Substitutions in a minibinder against a YugN-like protein

The starting design is an 81-residue minibinder that lays a loop, its strands and a helix against a YugN-like family protein from an unclassified Rothia. All structures and outcomes here are computed predictions, untested by experiment.

Target sequence: MAQDTGIKEVSYALAREFGWELEYNGGLELDGEFLDDADLSRTFRVGGRAHRYVLNLSFDDTTAYGYTLLEEPESPNPVPAAFGGELFVPASGTTITEKYYFTSPEDMVAEARTALTALLKKVS

Starting binder: RVRTQNGRKILRLVLPASPRVYKRPLQIVRSGDIELAVKRDGDDAVIVIVAFPESASDAEIEEVARQIESYHDQEMAAAAQ

Modelled complex:
């Protein structure tokens, strides 16, 4: 079995807790390293302007577990797909807070939840 | 550069990066039978890996590589402005 990182389970639970949209595409083994991530996202209206926020939860052998909370541009540039689909490369954003090198997905999520709670106080 | 692994064709690109262009440490994307990962490698590089089905031709894979490199060059140029 490929590595069970816990990213799927904690990301689904956190997305349900906060009511954010979840994108989870499954883990991927590359060059002897297992990679796994999930994105939670939601758009808020702050002062009449739309602001899209993303919480990325990740695991890899370099950074272990980590989270990044960021504000994304509304329309990242897509990369045209050679195989009839749209292949999407991440665009830049503005990092609000991030932390890596957690040894467990539970510890990472506990701090990510604190960051989400702080963001929600600011935008509501 | 393309390698075959486990019945899949793997394209791997190492591209220069900056913190202004790639803010997520990792992203995994799927489109049909194609899987893509973008991983930051420190502050100076990203690794882009694309897994294709075995049926993909070398020409199709090279076209995707060229499109990724072109998009990346555009984003780096914009960030430098």
């Amino acid at each position: 079995m490929a590595q069970d990182t816990g990213i799927k389970e904690v990301s689904y639970a956190l997305a349900r807790e906060f009511g954010w949209e979840l994108e989870y595409n499954g883990g991927l083994e590359l060059d002897g390293e297992f990679l796994d991530d999930a994105d939670l996202s939601r758009t808020f209206r702050v002062g009449g302007r739309a602001h899209r926020y993303v919480l990325n939860l990740s695991f890899d052998d370099t950074t272990a577990y980590g989270y990044t909370l960021l504000e994304e541009p509304e329309s990242p540039n897509p990369v045209p797909a050679a195989f009839g689909g749209e292949l999407f490369v991440p665009a830049s954003g503005t990092t609000i807070t991030e932390k890596y090198y957690f040894t467990s997905p539970e510890d990472m999520v506990a701090e990510a939840r604190t960051a989400l709670t702080a963001l929600l106080k600011k935008v509501s | 550069r393309v390698r075959t692994q486990n019945g899949r064709k793997i394209l791997r690109l190492v591209l220069p990066a900056s913190p202004r262009v790639y803010k997520r440490p990792l992203q995994i994307v799927r489109s049909g039978d194609i899987e893509l990962a973008v991983k930051r490698d420190g502050d100076d590089a990203v690794i882009v890996i694309v897994a294709f089905p075995e049926s993909a031709s070398d020409a199709e894979i090279e076209e995707v590589a060229r499109q990724i490199e072109s998009y990346h060059d555009q984003e780096m140029a914009a960030a430098a402005q």

In the binder's third strand, L26 and I28 rest against target L35 and D36, while R30 hydrogen-bonds to the backbone of target N25, G26 and G27. Binder R24 and K39 form salt bridges, and the helix meets target V79 and F83.

The first round introduces V21K/I28R/Y71F, and predicted affinity falls. The variant has no reliable placement on the target. Binder I28 previously lay against target L28 and L35, where a charged arginine may fit poorly, though the other substitutions could contribute.

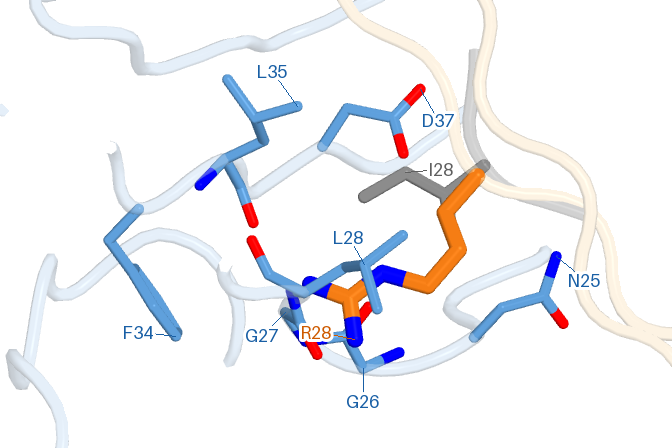
I28R near target L28 and L35, overlaid on the earlier pose, with old side chains gray, new ones orange and target residues blue. The close-ups each come from a single predicted structure, whose polar contacts are dashed; only those that persist from model to model count as bonds in the text.

R24F/S31A/V50L is expected to be a stronger binder and becomes the best design so far. Binder R24 paired with target D39 and E72 but sat near the like-charged R52. Phenylalanine instead packs against target V54, N56, T68, L70 and A91, plausibly exchanging mixed electrostatics for buried nonpolar surface. Binder A31 settles against target L87 and L50 makes no persistent contact, but no single substitution can be credited.

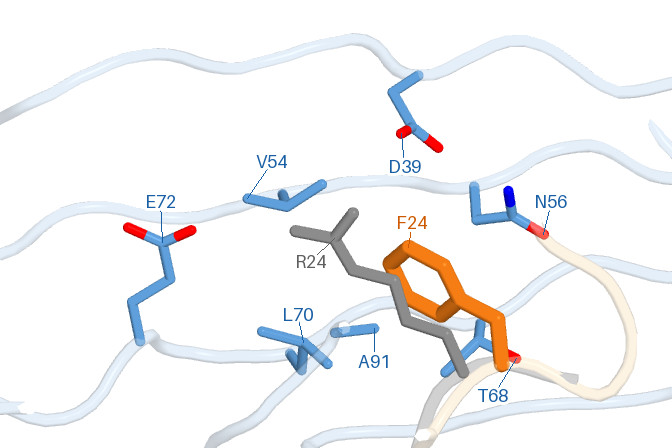
R24F among target D39, V54, T68, L70 and E72.

With I28H/E35I/E75H, predicted affinity falls sharply. No dependable pose emerges. The original side chains packed against target L28 (binder I28 and E35) and hydrogen-bonded to target N77 (binder E75), so several contacts are disturbed together.

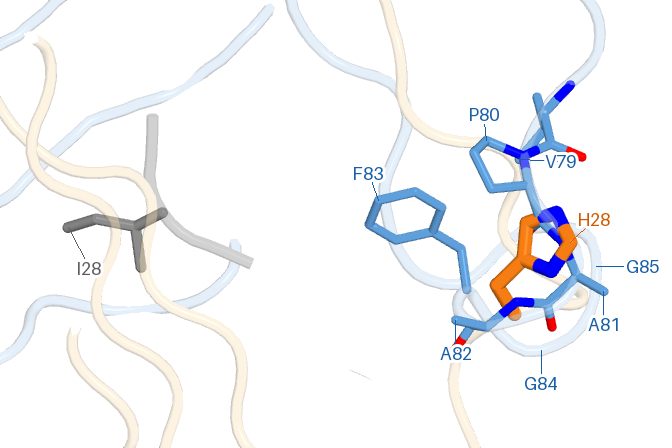
I28H overlaid on the earlier pose, with target V79 through G85.

R30H alone gives a predicted loss. Arginine reached the backbone of target N25, G26 and G27, whereas histidine reaches only N25. The shorter side chain probably cannot span this loop.

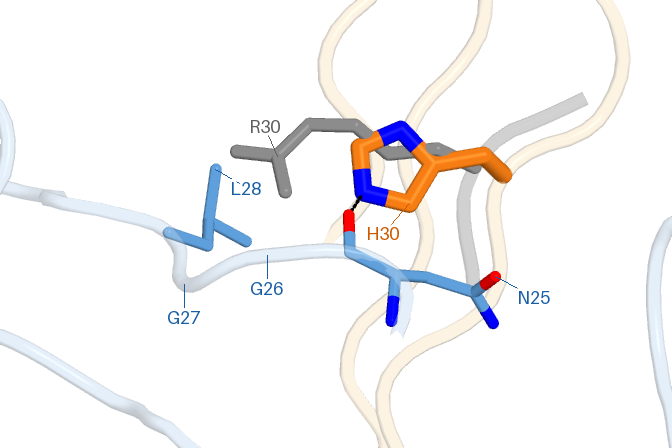
R30H beside target N25, G26 and G27.

The next round, R20Q/V29D/Q67F, yields a poorer predicted binder. Binder V29 packed against target F88, which aspartate only grazes, and a charge likely suits that aromatic surface badly. Binder F67 contacts target P80 and A82 in place of A81 and A82, while position 20 stays peripheral.

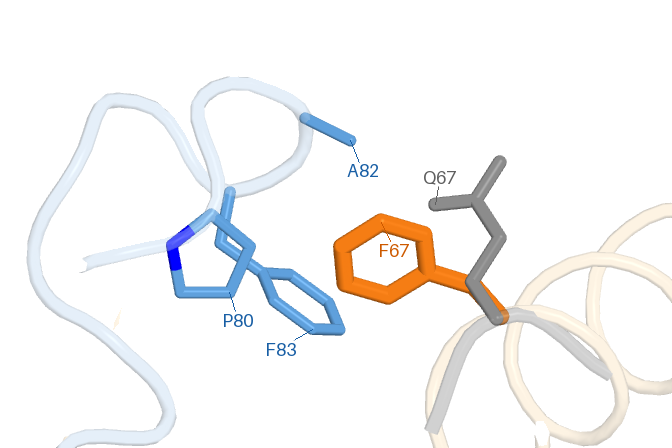
Q67F near target P80, A82 and F83, with the old binder overlaid on the new pose.

F24R/P25W/I28Q/V29K is predicted to destabilize the complex greatly. Its placement is uncertain. Polar or charged groups replace the binder side chains that covered target L70, L35 and F88, and a bulky tryptophan replaces the proline against target Y100.

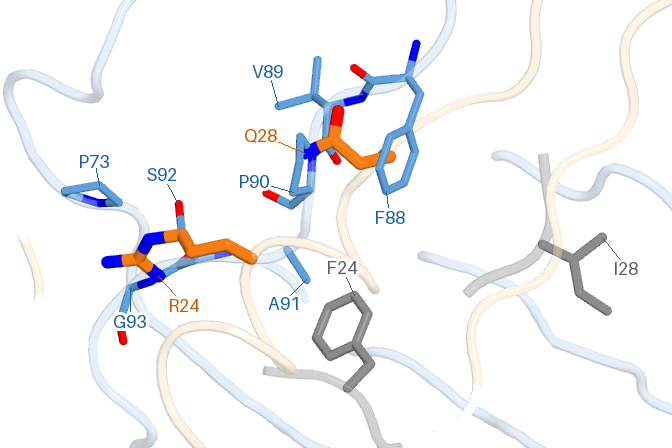
I28Q and F24R overlaid on the earlier pose, with target P73 and F88 through G93.

A large predicted loss follows R20P/I28R/E75R. The variant cannot be positioned with confidence. It again puts a charge at binder position 28, and it reverses the charge of the glutamate that bonded to target N77.

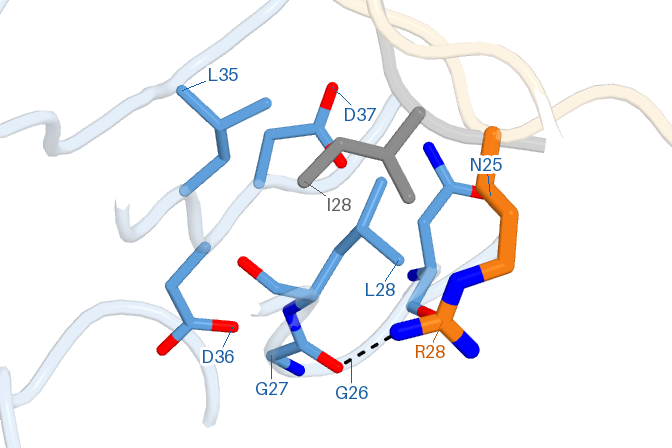
I28R near target L28, L35 and D37.

I28A/E35D/K39R is expected to be a much weaker binder. There is no trustworthy pose to inspect. Alanine is nonpolar but small, so size may matter at binder position 28 too, although the residues contacting target L28 and E33 from positions 35 and 39 also change.

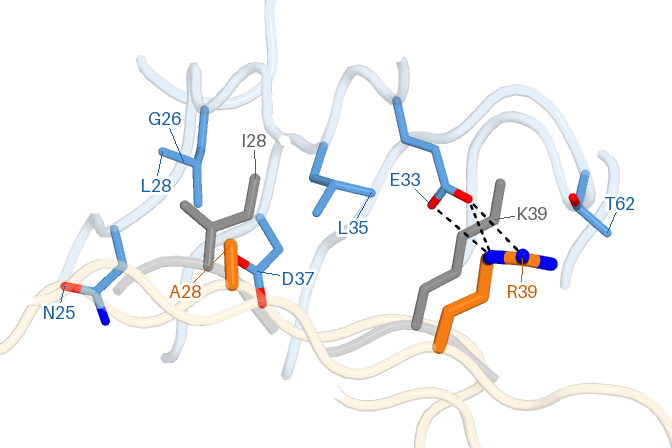
I28A and K39R with target L28, E33, L35 and T62.

Under F24I/V29R/Y71F, predicted affinity falls steeply. The binding mode is unresolved. Binder position 24 loses its ring, a charge replaces the valine against target F88, and the tyrosine beside target N77, P80 and P90 loses its hydroxyl.

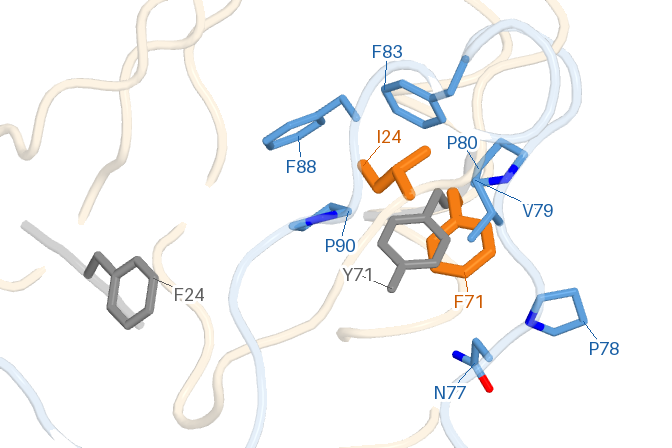
F24I and Y71F overlaid on the earlier pose, with target P80, F83, F88 and P90.

R20E/Y71R/E75P is a poorer predicted binder. It too lacks a credible pose. The ring against target P80 and P90 is removed, and proline may distort the binder's helix while giving up the side-chain bond to target N77.

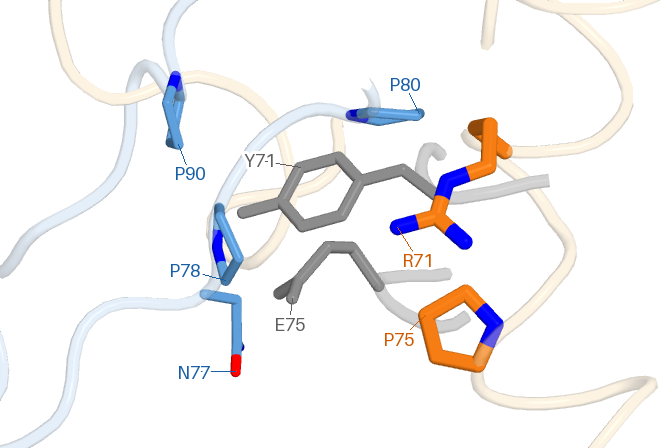
Y71R and E75P near target N77, P80 and P90.

R3E/K39R/A51L is predicted to stabilize the complex and is carried forward. Binder K39 paired with target E33 and hydrogen-bonded to T62. Arginine, with its broader charged group, bridges to both E33 and D60 and lies against target L35. Binder L51 reaches target L28, while E3 stays off the interface. K39R also appeared in an earlier loss, so it evidently does not guarantee a gain.

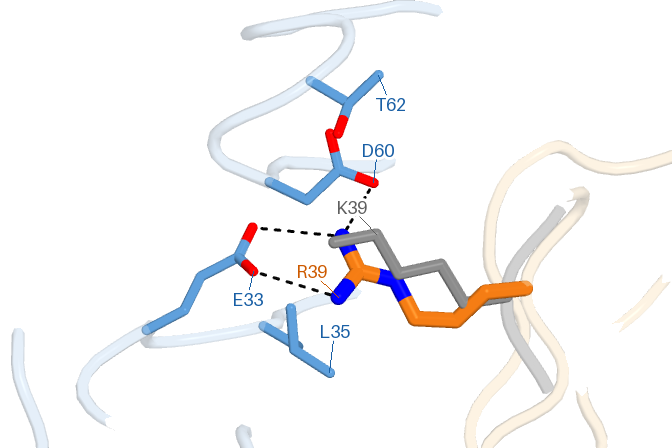
K39R with target E33, L35, D60 and T62.

With D41V alone, predicted affinity rises, making this the best design so far. Neither residue steadily touches the target, so direct contacts do not explain the result. Valine may favor the binder's strand conformation. Elsewhere, binder K23 gains contacts with target S92 and G93, while other contacts lapse.

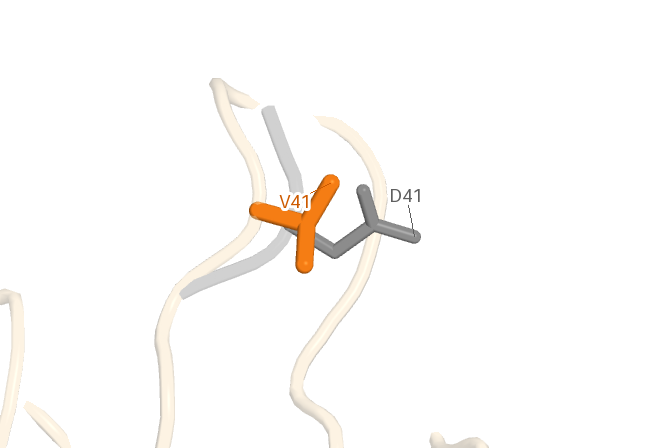
D41V, with no target residue close enough to be drawn.

Y22S/K23M/F24Q/Q27W brings a large predicted loss. Binder positions 22 and 23 lose their backbone hydrogen bonds to target A91, and Q24 only brushes the surface that phenylalanine covered. Binder W27 packs against target D39 and P90 but forfeits glutamine's bonds to the backbone of V89 and A91. The loop appears to lose its anchoring.

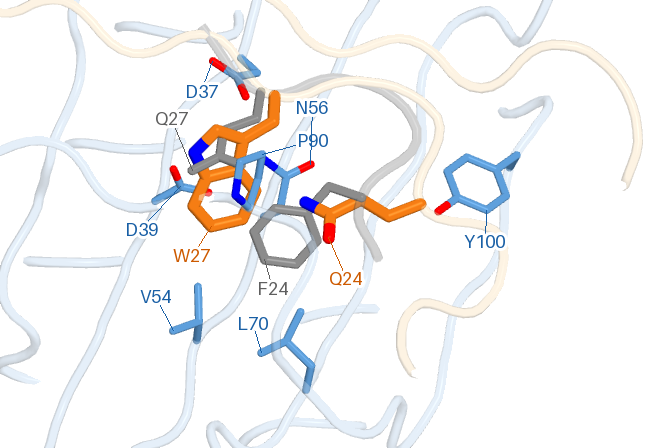
F24Q and Q27W near target D39, V54, L70 and P90.

S18N/K23L/E35M/V48H is a better predicted binder and is retained. Binder L23 keeps lysine's contact with target L70 and packs against G93, though the hydrogen bonds to A91 and G93 disappear. Binder M35 is marginal, and N18 and H48 make no lasting contact. Leucine may suit the nonpolar L70, but these contacts explain the gain only partly.

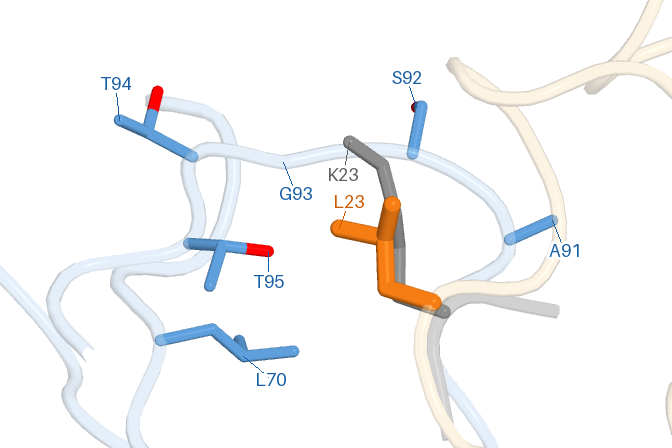
K23L beside target L70 and A91 through T95.

For Y22I/L23V/F24M/V29I, predicted affinity falls markedly. Binder position 22 loses its backbone bond to target A91, V23 keeps only target L70, M24 only N56, and I29 only F88. Every replacement is hydrophobic, which suggests that shape matters as well.

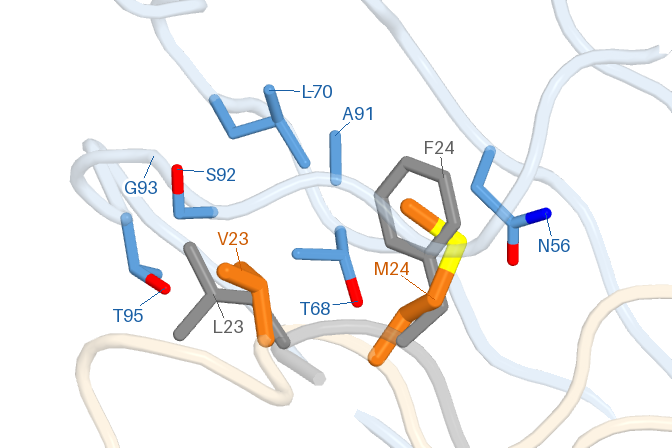
L23V and F24M with target N56, T68, L70 and G93.

F24L/L26Q/E75D is expected to be a far weaker binder. Binder L24 retains most of phenylalanine's partners but misses target V54. Binder Q26 hydrogen-bonds to the backbone of target D36 and F59, giving up leucine's packing along L35 to D37. The shorter D75 still bonds to target N77 but loses the bonds to A91 and S92.

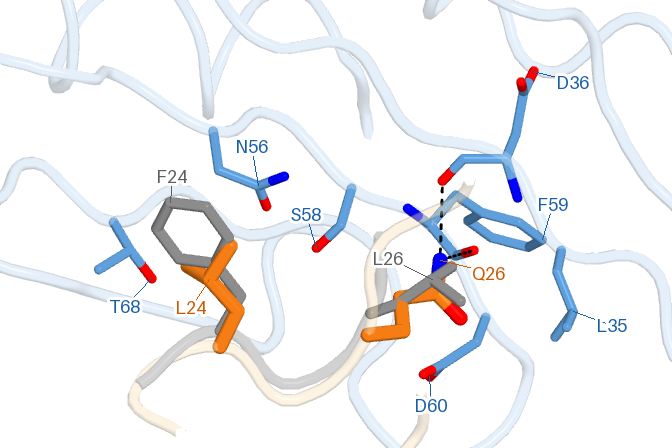
L26Q and F24L near target L35, D36, N56, F59 and T68.

The best design overall comes from round 14 and combines R24F/S31A/V50L, R3E/K39R/A51L, D41V and S18N/K23L/E35M/V48H. Its modelled interface is confident, and it is predicted to bind far more strongly than the start.

Final binder: RVETQNGRKILRLVLPANPRVYLFPLQIVRAGDIMLAVRRVGDDAVIHILLFPESASDAEIEEVARQIESYHDQEMAAAAQ

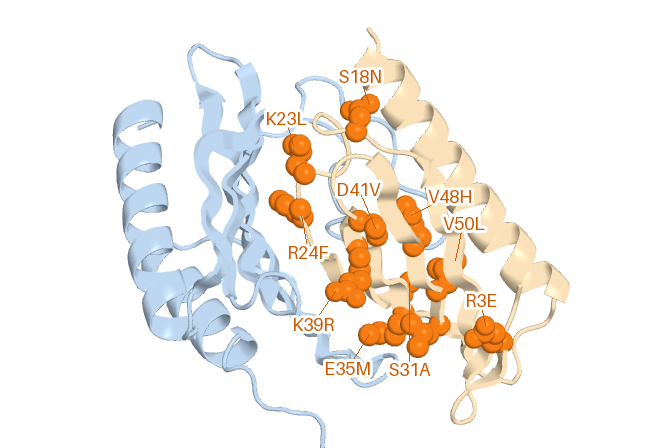
The final complex, with the target pale blue, the binder pale orange and side chains that differ from the start as orange spheres.

The predictions favor a largely nonpolar interface, though most positions were changed only in combination. At its center, they favor phenylalanine at binder position 24 over target V54, T68 and L70, leucine at 26 and isoleucine at 28 along target L35 to D37, and valine at 29 against target F83 and F88. Leucines at binder positions 23 and 51 extend this packing to target L70 and L28, and binder Y71 covers the target's P78 to P80 loop.

Among polar residues, they favor arginine at binder position 39 facing target E33 and D60, arginine over histidine at 30 beside target N25, glutamine at 27 for the backbone of target V89, and glutamate at 75 to reach target N77 and S92. Away from the interface, valine is preferred to aspartate at binder position 41. The changes to avoid are those that recur in predicted losses: charges at binder positions 28 and 29, a smaller or polar residue at 28, loss of the ring at 24, and loop changes that break binder Y22's backbone bond to target A91.